The binder covered one face of a β-sheet in a lipocalin-like domain-containing protein from Gammaproteobacteria, together with an exposed strand at the sheet's edge and a neighbouring hydrophobic patch. The 70-residue minibinder laid its second helix across the face and paired its second strand with that edge.

Target sequence: MKKYISVIALLLLLSGCADPLPEDKLSYVGEWQSKEMGLLILADGTVAYKRLKGGATTSVNGPLKEFVGDDFVVGFLFMATTFVVSESPHEVDGVWLMTVDGVKLIRVSD

Starting binder: QTFRLLLYFPNTGEGLYIEITNNDAIVEAMARRLGLNLSEEEIEETMYRIMLITWREYKRQVRAMRAAQQ

Here is the predicted structure of the unmutated complex.
Amino acid sequence: MKKYISVIALLLLLSGCADPLPEDKLSYVGEWQSKEMGLLILADGTVAYKRLKGGATTSVNGPLKEFVGDDFVVGFLFMATTFVVSESPHEVDGVWLMTVDGVKLIRVSD
Amino acid sequence: QTFRLLLYFPNTGEGLYIEITNNDAIVEAMARRLGLNLSEEEIEETMYRIMLITWREYKRQVRAMRAAQQ
Repeated sequence: MKKYISVIALLLLLSGCADPLPEDKLSYVGEWQSKEMGLLILADGTVAYKRLKGGATTSVNGPLKEFVGDDFVVGFLFMATTFVVSESPHEVDGVWLMTVDGVKLIRVSD
Repeated sequence: QTFRLLLYFPNTGEGLYIEITNNDAIVEAMARRLGLNLSEEEIEETMYRIMLITWREYKRQVRAMRAAQQ
């Protein structure tokens, strides 16, 4: 069984930089938090994510490539992962909520 | 026990970073070095604390990188 080591510098040409989020998805922008997941989505399409699951922490940083319905895809070229949003951003009693990959998140203030 | 993948585009300075870390082994190794006998609940709470600390630092790094690009 082989584990991948950090491999640097696959220097690729150009790109599709992250695109700003479309206006109807601006509610996704913000810092979202639960006990086991942190998700930062910026209006310029920057996404940062960290999750503790099953004793392991997964971290992802990359550009938001596109939305597929309410779901969003982070990555570019052939390297992308989809975040499944079963409850899109919505407000309950002044608190903004979203459910991503089955994890209920609260939007936090700075 | 850590997997890292970094793709970097020099023209834009953007990239994709993925990291997976086995926190169970880290907490157990720390407890052994300190002579502590942690319960299963104490191990789990320690993993959540590590996640929170590392998330705060990770978030700070992402914001700093974005600010440097503007």

The effect of each mutation was inferred from how a model rated the interface, so structures and outcomes alike were computed rather than measured. Each variant was made from, and compared with, the best design up to that point, called the working design.

The first variant changed I to Q at position 18, in the binder's second strand, and predicted binding stayed about the same. The isoleucine had only grazed target S59 and V60. Glutamine settled against V60, while binder L16 lost its contact with target F76. With so little packing to replace, the position apparently had room for a polar side chain. The starting sequence remained the working design.

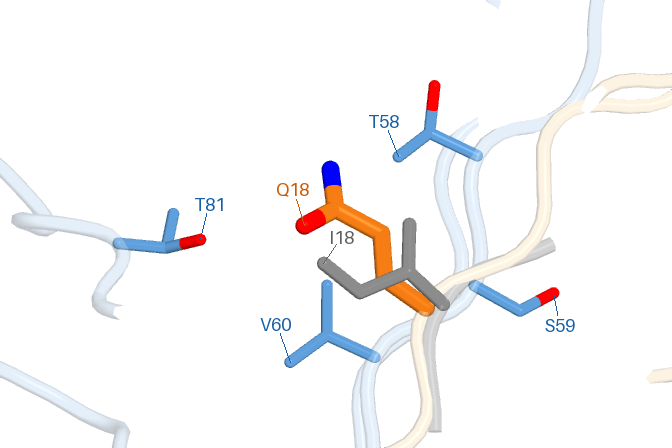
I to Q at binder position 18, with the old side chain in gray, the new one in orange and target T58, S59, V60 and T81 in blue. These views use one predicted model apiece and draw its polar contacts as dashes; the discussion ignores those that don't recur across predictions.

Y to M at position 48, in the second helix, also brought no predicted gain or loss. Tyrosine had rested against target K35, E36 and L52, whereas methionine kept only L52. Elsewhere, binder W55 gained a hydrogen bond to target E31. A flexible hydrophobic side chain reaching L52 seemed an adequate substitute, but it was not carried forward.

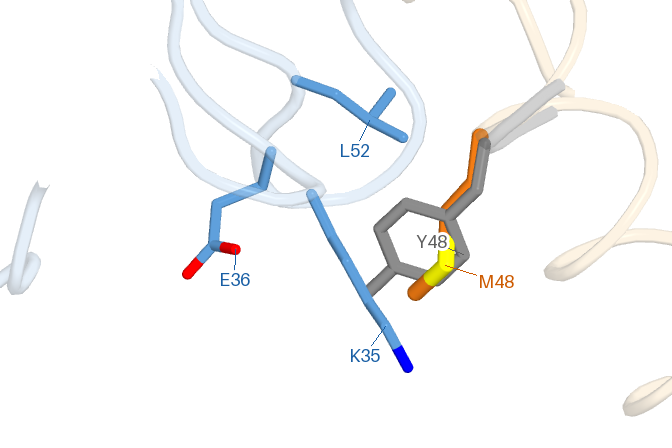
Y to M at binder position 48, beside target K35, E36 and L52.

Y to F at position 48 was predicted to impair binding. The variant could not be placed reliably on the target, leaving no new contacts to compare. Phenylalanine lacks only the tyrosine hydroxyl, but methionine lacks it too and was tolerated, so that group alone could not explain the result. Perhaps a rigid, wholly nonpolar ring suited the charged target K35 and E36 less well than a chain that could bend away. Tyrosine stayed.

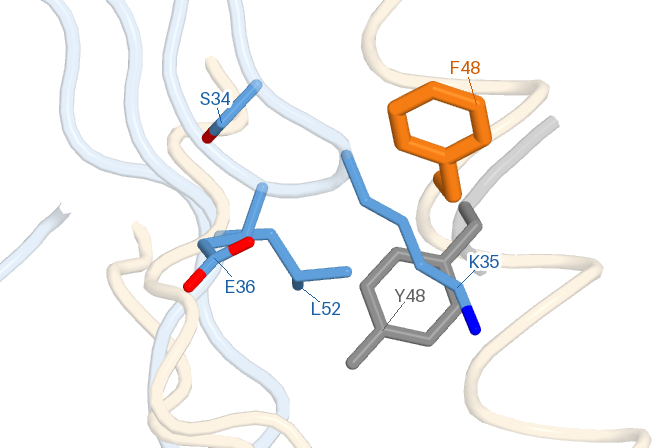
Y to F at binder position 48, overlaid on the earlier pose near target K35, E36 and L52.

Farther along the same helix, V to L at position 62 gave a predicted loss. Valine had sat against the small target residue A48, and the leucine variant had no dependable binding geometry. Since both side chains are hydrophobic, the likelier problem was shape, with the longer leucine crowding the sheet. The working design kept valine.

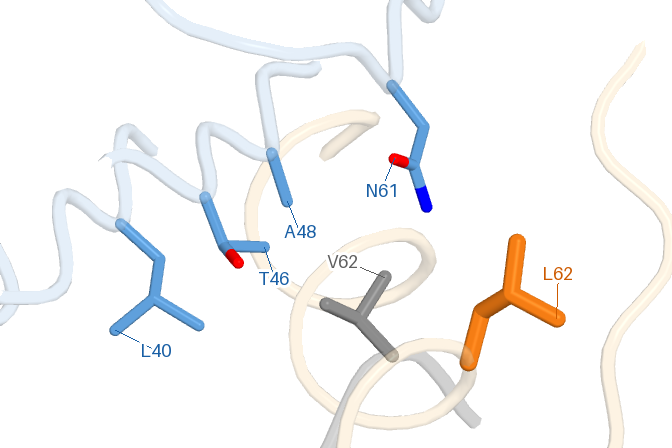
V to L at binder position 62, overlaid on the earlier pose with target L40, T46, A48 and N61.

Y to Q at position 58, also in the second helix, produced a large predicted gain. Tyrosine had leaned on target K50 and S59 and hydrogen-bonded to the backbone of V60 and N61. Glutamine instead formed hydrogen bonds to the target's Y49 backbone and to K50 and N61, and also lay against N61. Binder R66 picked up a contact with target T46, while binder T54 lost one with K50. A slender amide that both donates and accepts hydrogen bonds probably fitted this polar spot better than a bulky ring. This variant became the working design.

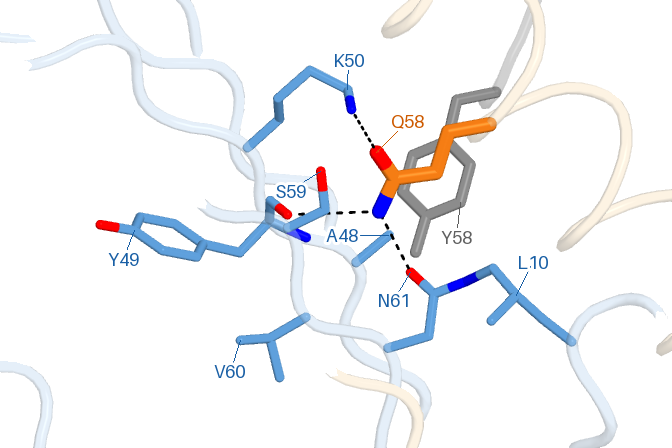
Y to Q at binder position 58, among target A48, Y49, K50, S59, V60 and N61.

N to L at position 23, in the first helix, was predicted to stabilize the complex greatly. Both residues made a backbone hydrogen bond with target G55, but leucine replaced the asparagine's hydrogen bond to target T57 with nonpolar packing. Binder L7 and D24 gained contacts with target F76 and G55, respectively, and binder Q58 lost its bond to K50. Covering the threonine's methyl group may have been worth more than a polar bond that had to compete with water. L23 joined Q58 in the working design.

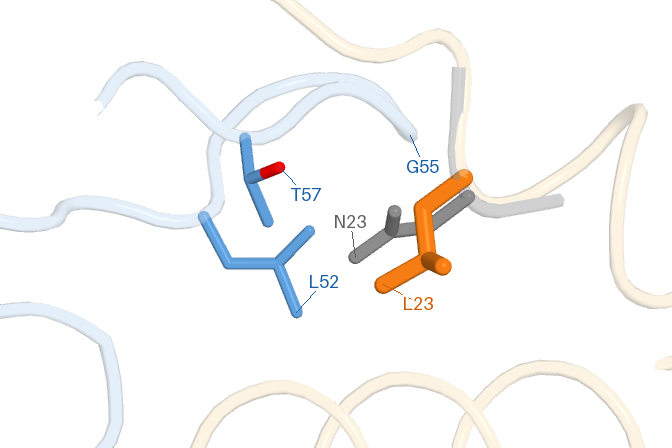
N to L at binder position 23, next to target L52, G55 and T57.

W to V at position 55 was expected to reduce affinity sharply. From the middle of the second helix, tryptophan had spread over target G38, L39, L40, A48, Y49 and K50 and hydrogen-bonded to Q33. No trustworthy arrangement of the complex emerged with valine. The target's small glycine and alanine presumably left a hollow that a broad indole ring could fill and a short, branched side chain could not. Tryptophan was retained.

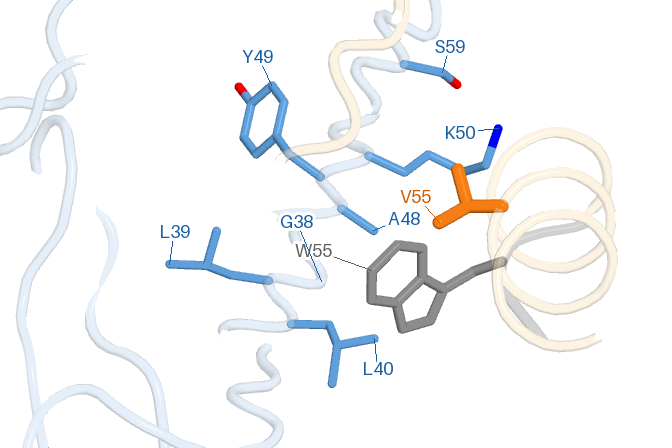
W to V at binder position 55, overlaid on the earlier pose above target G38, L40, A48 and K50.

Changing Q to H at position 58 was predicted to destabilize the complex. In the working design, glutamine hydrogen-bonded to target N61 and to the backbone of Y49 and V60. Histidine merely skimmed these residues, and new contacts from binder L7, F9 and T12 evidently did not compensate. Both histidine and tyrosine ranked below glutamine, which suggested that the site favored a flexible amide over a ring, even a polar one. Q58 stayed.

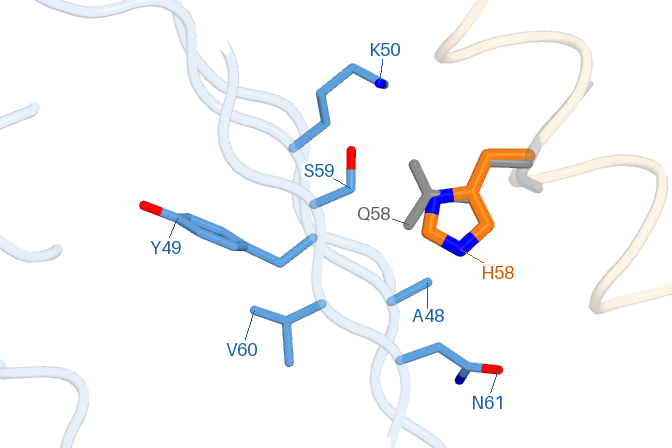
Q to H at binder position 58, shown with target A48, Y49, S59, V60 and N61.

I to R at position 20, in the second strand, left expected affinity essentially unchanged. Isoleucine had been only loosely in touch with target T57 and T58, and arginine added a hydrogen bond to T58. The cost of holding a long, well-hydrated side chain still may have cancelled the benefit of that bond. The mutation was not kept.

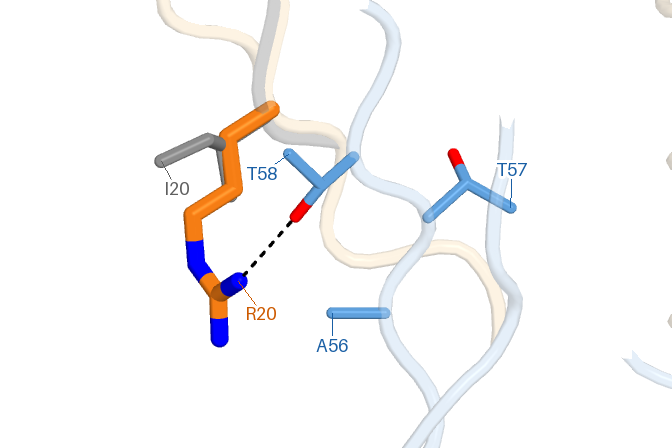
I to R at binder position 20, alongside target A56, T57 and T58.

In the first strand, L to F at position 7 was predicted neither to improve nor to impair binding. Leucine had contacted target F76 and M79, while phenylalanine reached only F76. Binder E14 also lost a hydrogen bond to the backbone of target A18. The patch appeared to accept either hydrophobic side chain without rewarding the larger one, and leucine remained.

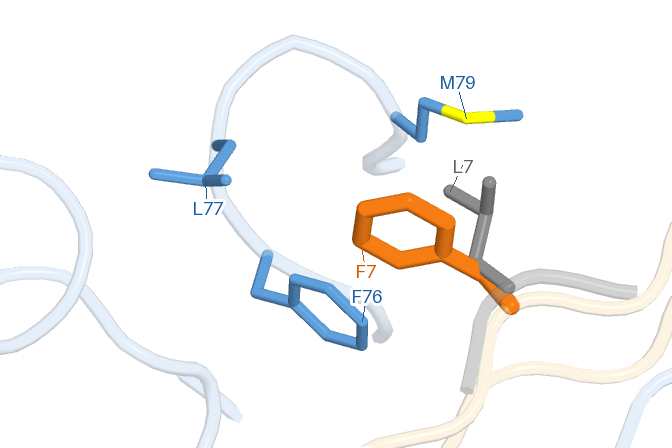
L to F at binder position 7, near target F76, L77 and M79.

N to V at position 11, in the loop between the binder's strands, made no appreciable difference to predicted binding. Asparagine had brushed target L13, and valine made a similarly glancing contact with S15. Neither was buried enough, it seemed, for polarity to matter. The working design was unchanged.

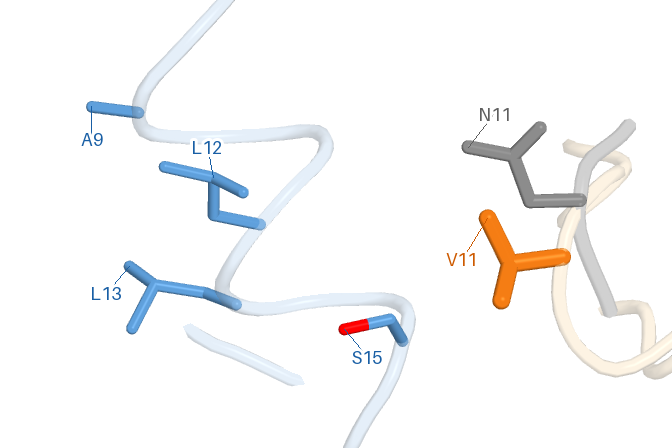
N to V at binder position 11, with target A9, L12, L13 and S15.

T to S at position 12, in the same loop, was likewise neutral in the prediction. Threonine had lain just within reach of target G16 and C17, and serine, a methyl group smaller, made no consistent contact. This loop probably contributed little to the interface. Threonine was left in place.

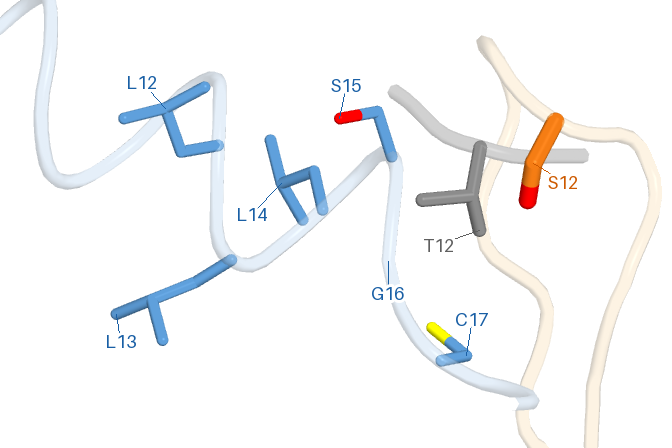
T to S at binder position 12, beside the target stretch from L12 to C17.

With Y to H at position 17, the predicted stability of the complex held steady. This second-strand residue paired with target N61 through a backbone hydrogen bond both before and after the mutation. Strand pairing uses main-chain atoms, which likely explained why either ring would do. Histidine was not adopted.

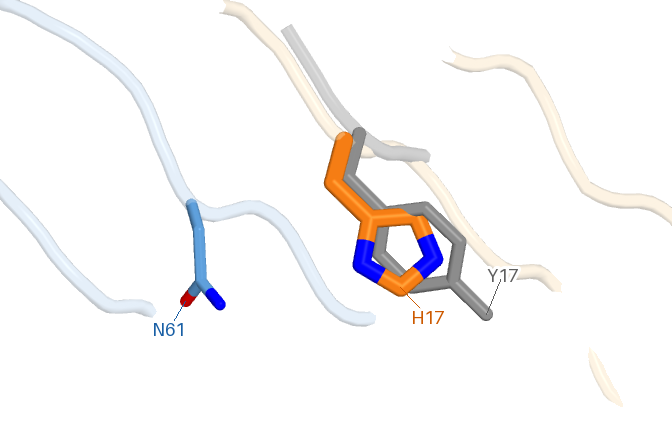
Y to H at binder position 17, opposite target N61.

L to P at position 23 caused a large predicted loss. Leucine had supplied packing against target T57 and a backbone hydrogen bond with G55, whereas the proline variant could not be positioned with any certainty. Proline has no backbone NH and restricts the chain's geometry, so it may have disrupted the pairing that both asparagine and leucine supported. The working design kept L23.

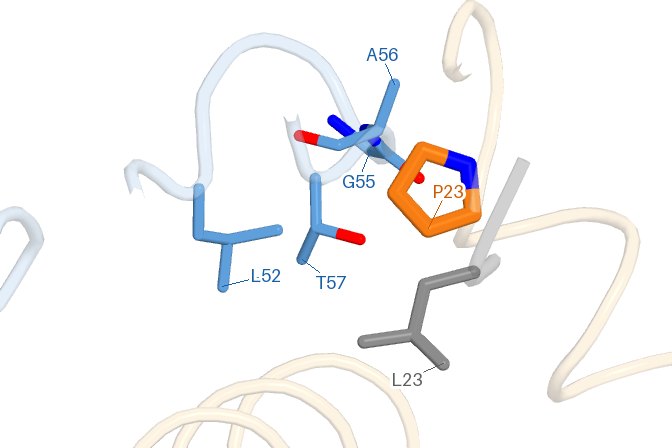
L to P at binder position 23, overlaid on the earlier pose by target L52, G55, A56 and T57.

F to D at position 9, in the first strand, was predicted to improve binding. Phenylalanine had pressed against target F76, which aspartate hardly reached. Around it, binder L7 gained a contact with target F78, and binder E14 moved onto F76, giving up its contact with C17 and its hydrogen bond to the A18 backbone. Removing the ring may have let neighbouring residues settle better on the patch, though the aspartate's own contacts did not explain the gain. D9 was carried into the working design.

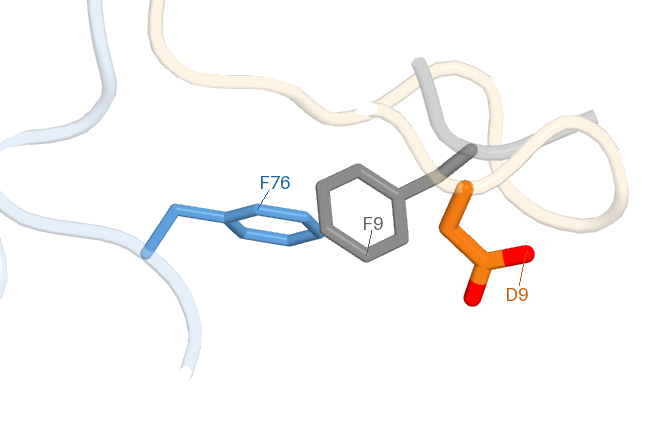
F to D at binder position 9, next to target F76.

T to L at position 21, in the second strand, had little effect on expected affinity. The backbone hydrogen bond with target T57 persisted, while binder E14 regained its contact with target C17 and binder Q58 its bond to K50. As at position 17, the main chain seemed to be doing the work. Threonine was retained.

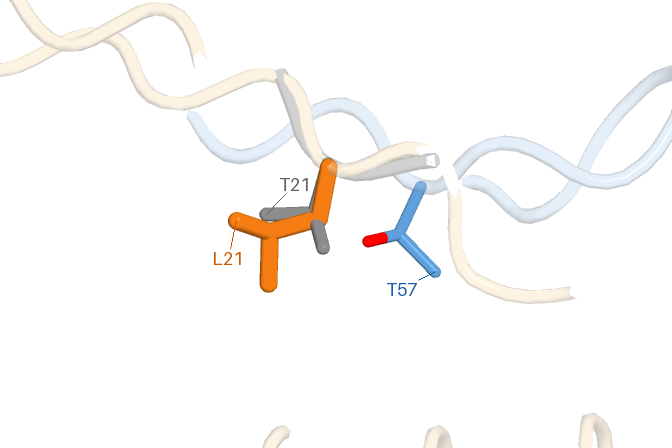
T to L at binder position 21, across from target T57.

R to T at position 66, near the end of the second helix, came out about level in predicted binding. Arginine had formed a salt bridge with target D44, and threonine touched target L42 instead. Salt bridges at the rim of an interface are often screened by water, so a small packing contact may have been a fair exchange. Arginine stayed.

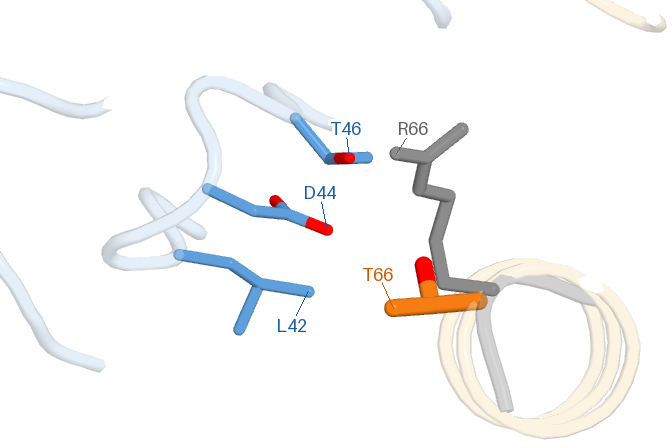
R to T at binder position 66, with the earlier binder overlaid on the new pose near target L42, D44 and T46.

The best design overall combined Y to Q at position 58, N to L at position 23 and F to D at position 9. It showed a large predicted gain over the start, and its interface was modelled with confidence.

Final binder: QTFRLLLYDPNTGEGLYIEITNLDAIVEAMARRLGLNLSEEEIEETMYRIMLITWREQKRQVRAMRAAQQ

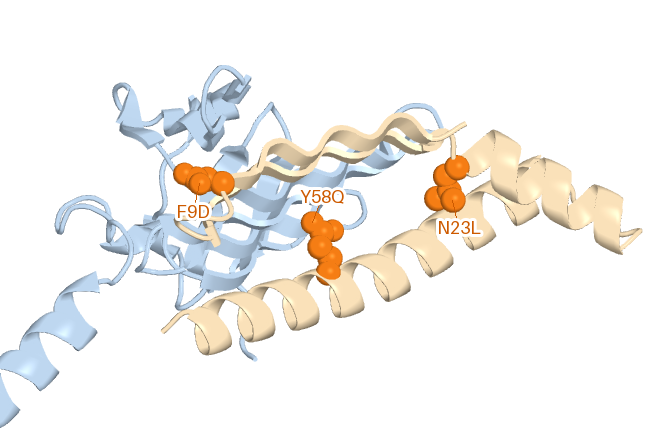
The whole final complex, with the target in pale blue, the binder in pale orange and the side chains that differ from the start as orange spheres.

On the face of the sheet, the predictions favored a helix with tryptophan at binder position 55, covering target G38 and A48, and glutamine at 58, bonding to target Y49 and N61. They preferred valine to leucine at 62, and tyrosine or methionine to phenylalanine at 48. Binder M51 added packing, and binder K59 and R63 formed salt bridges with target E31, although none of these three was varied.

Along the edge, the favored binder paired its backbone at positions 17, 19, 21, 23 and 24 with target N61, S59, T57 and G55, and set a leucine at 23 against T57. The target's patch around F76 and M79 was best covered by hydrophobic side chains at binder positions 7 and 16, the latter untested, with aspartate preferred to phenylalanine at 9. The substitutions tried in the loop, in the second strand and at 66 mattered little. Above all, the predictions argued against shrinking the tryptophan at 55, placing proline at 23, or using tyrosine or histidine in place of the amide at 58.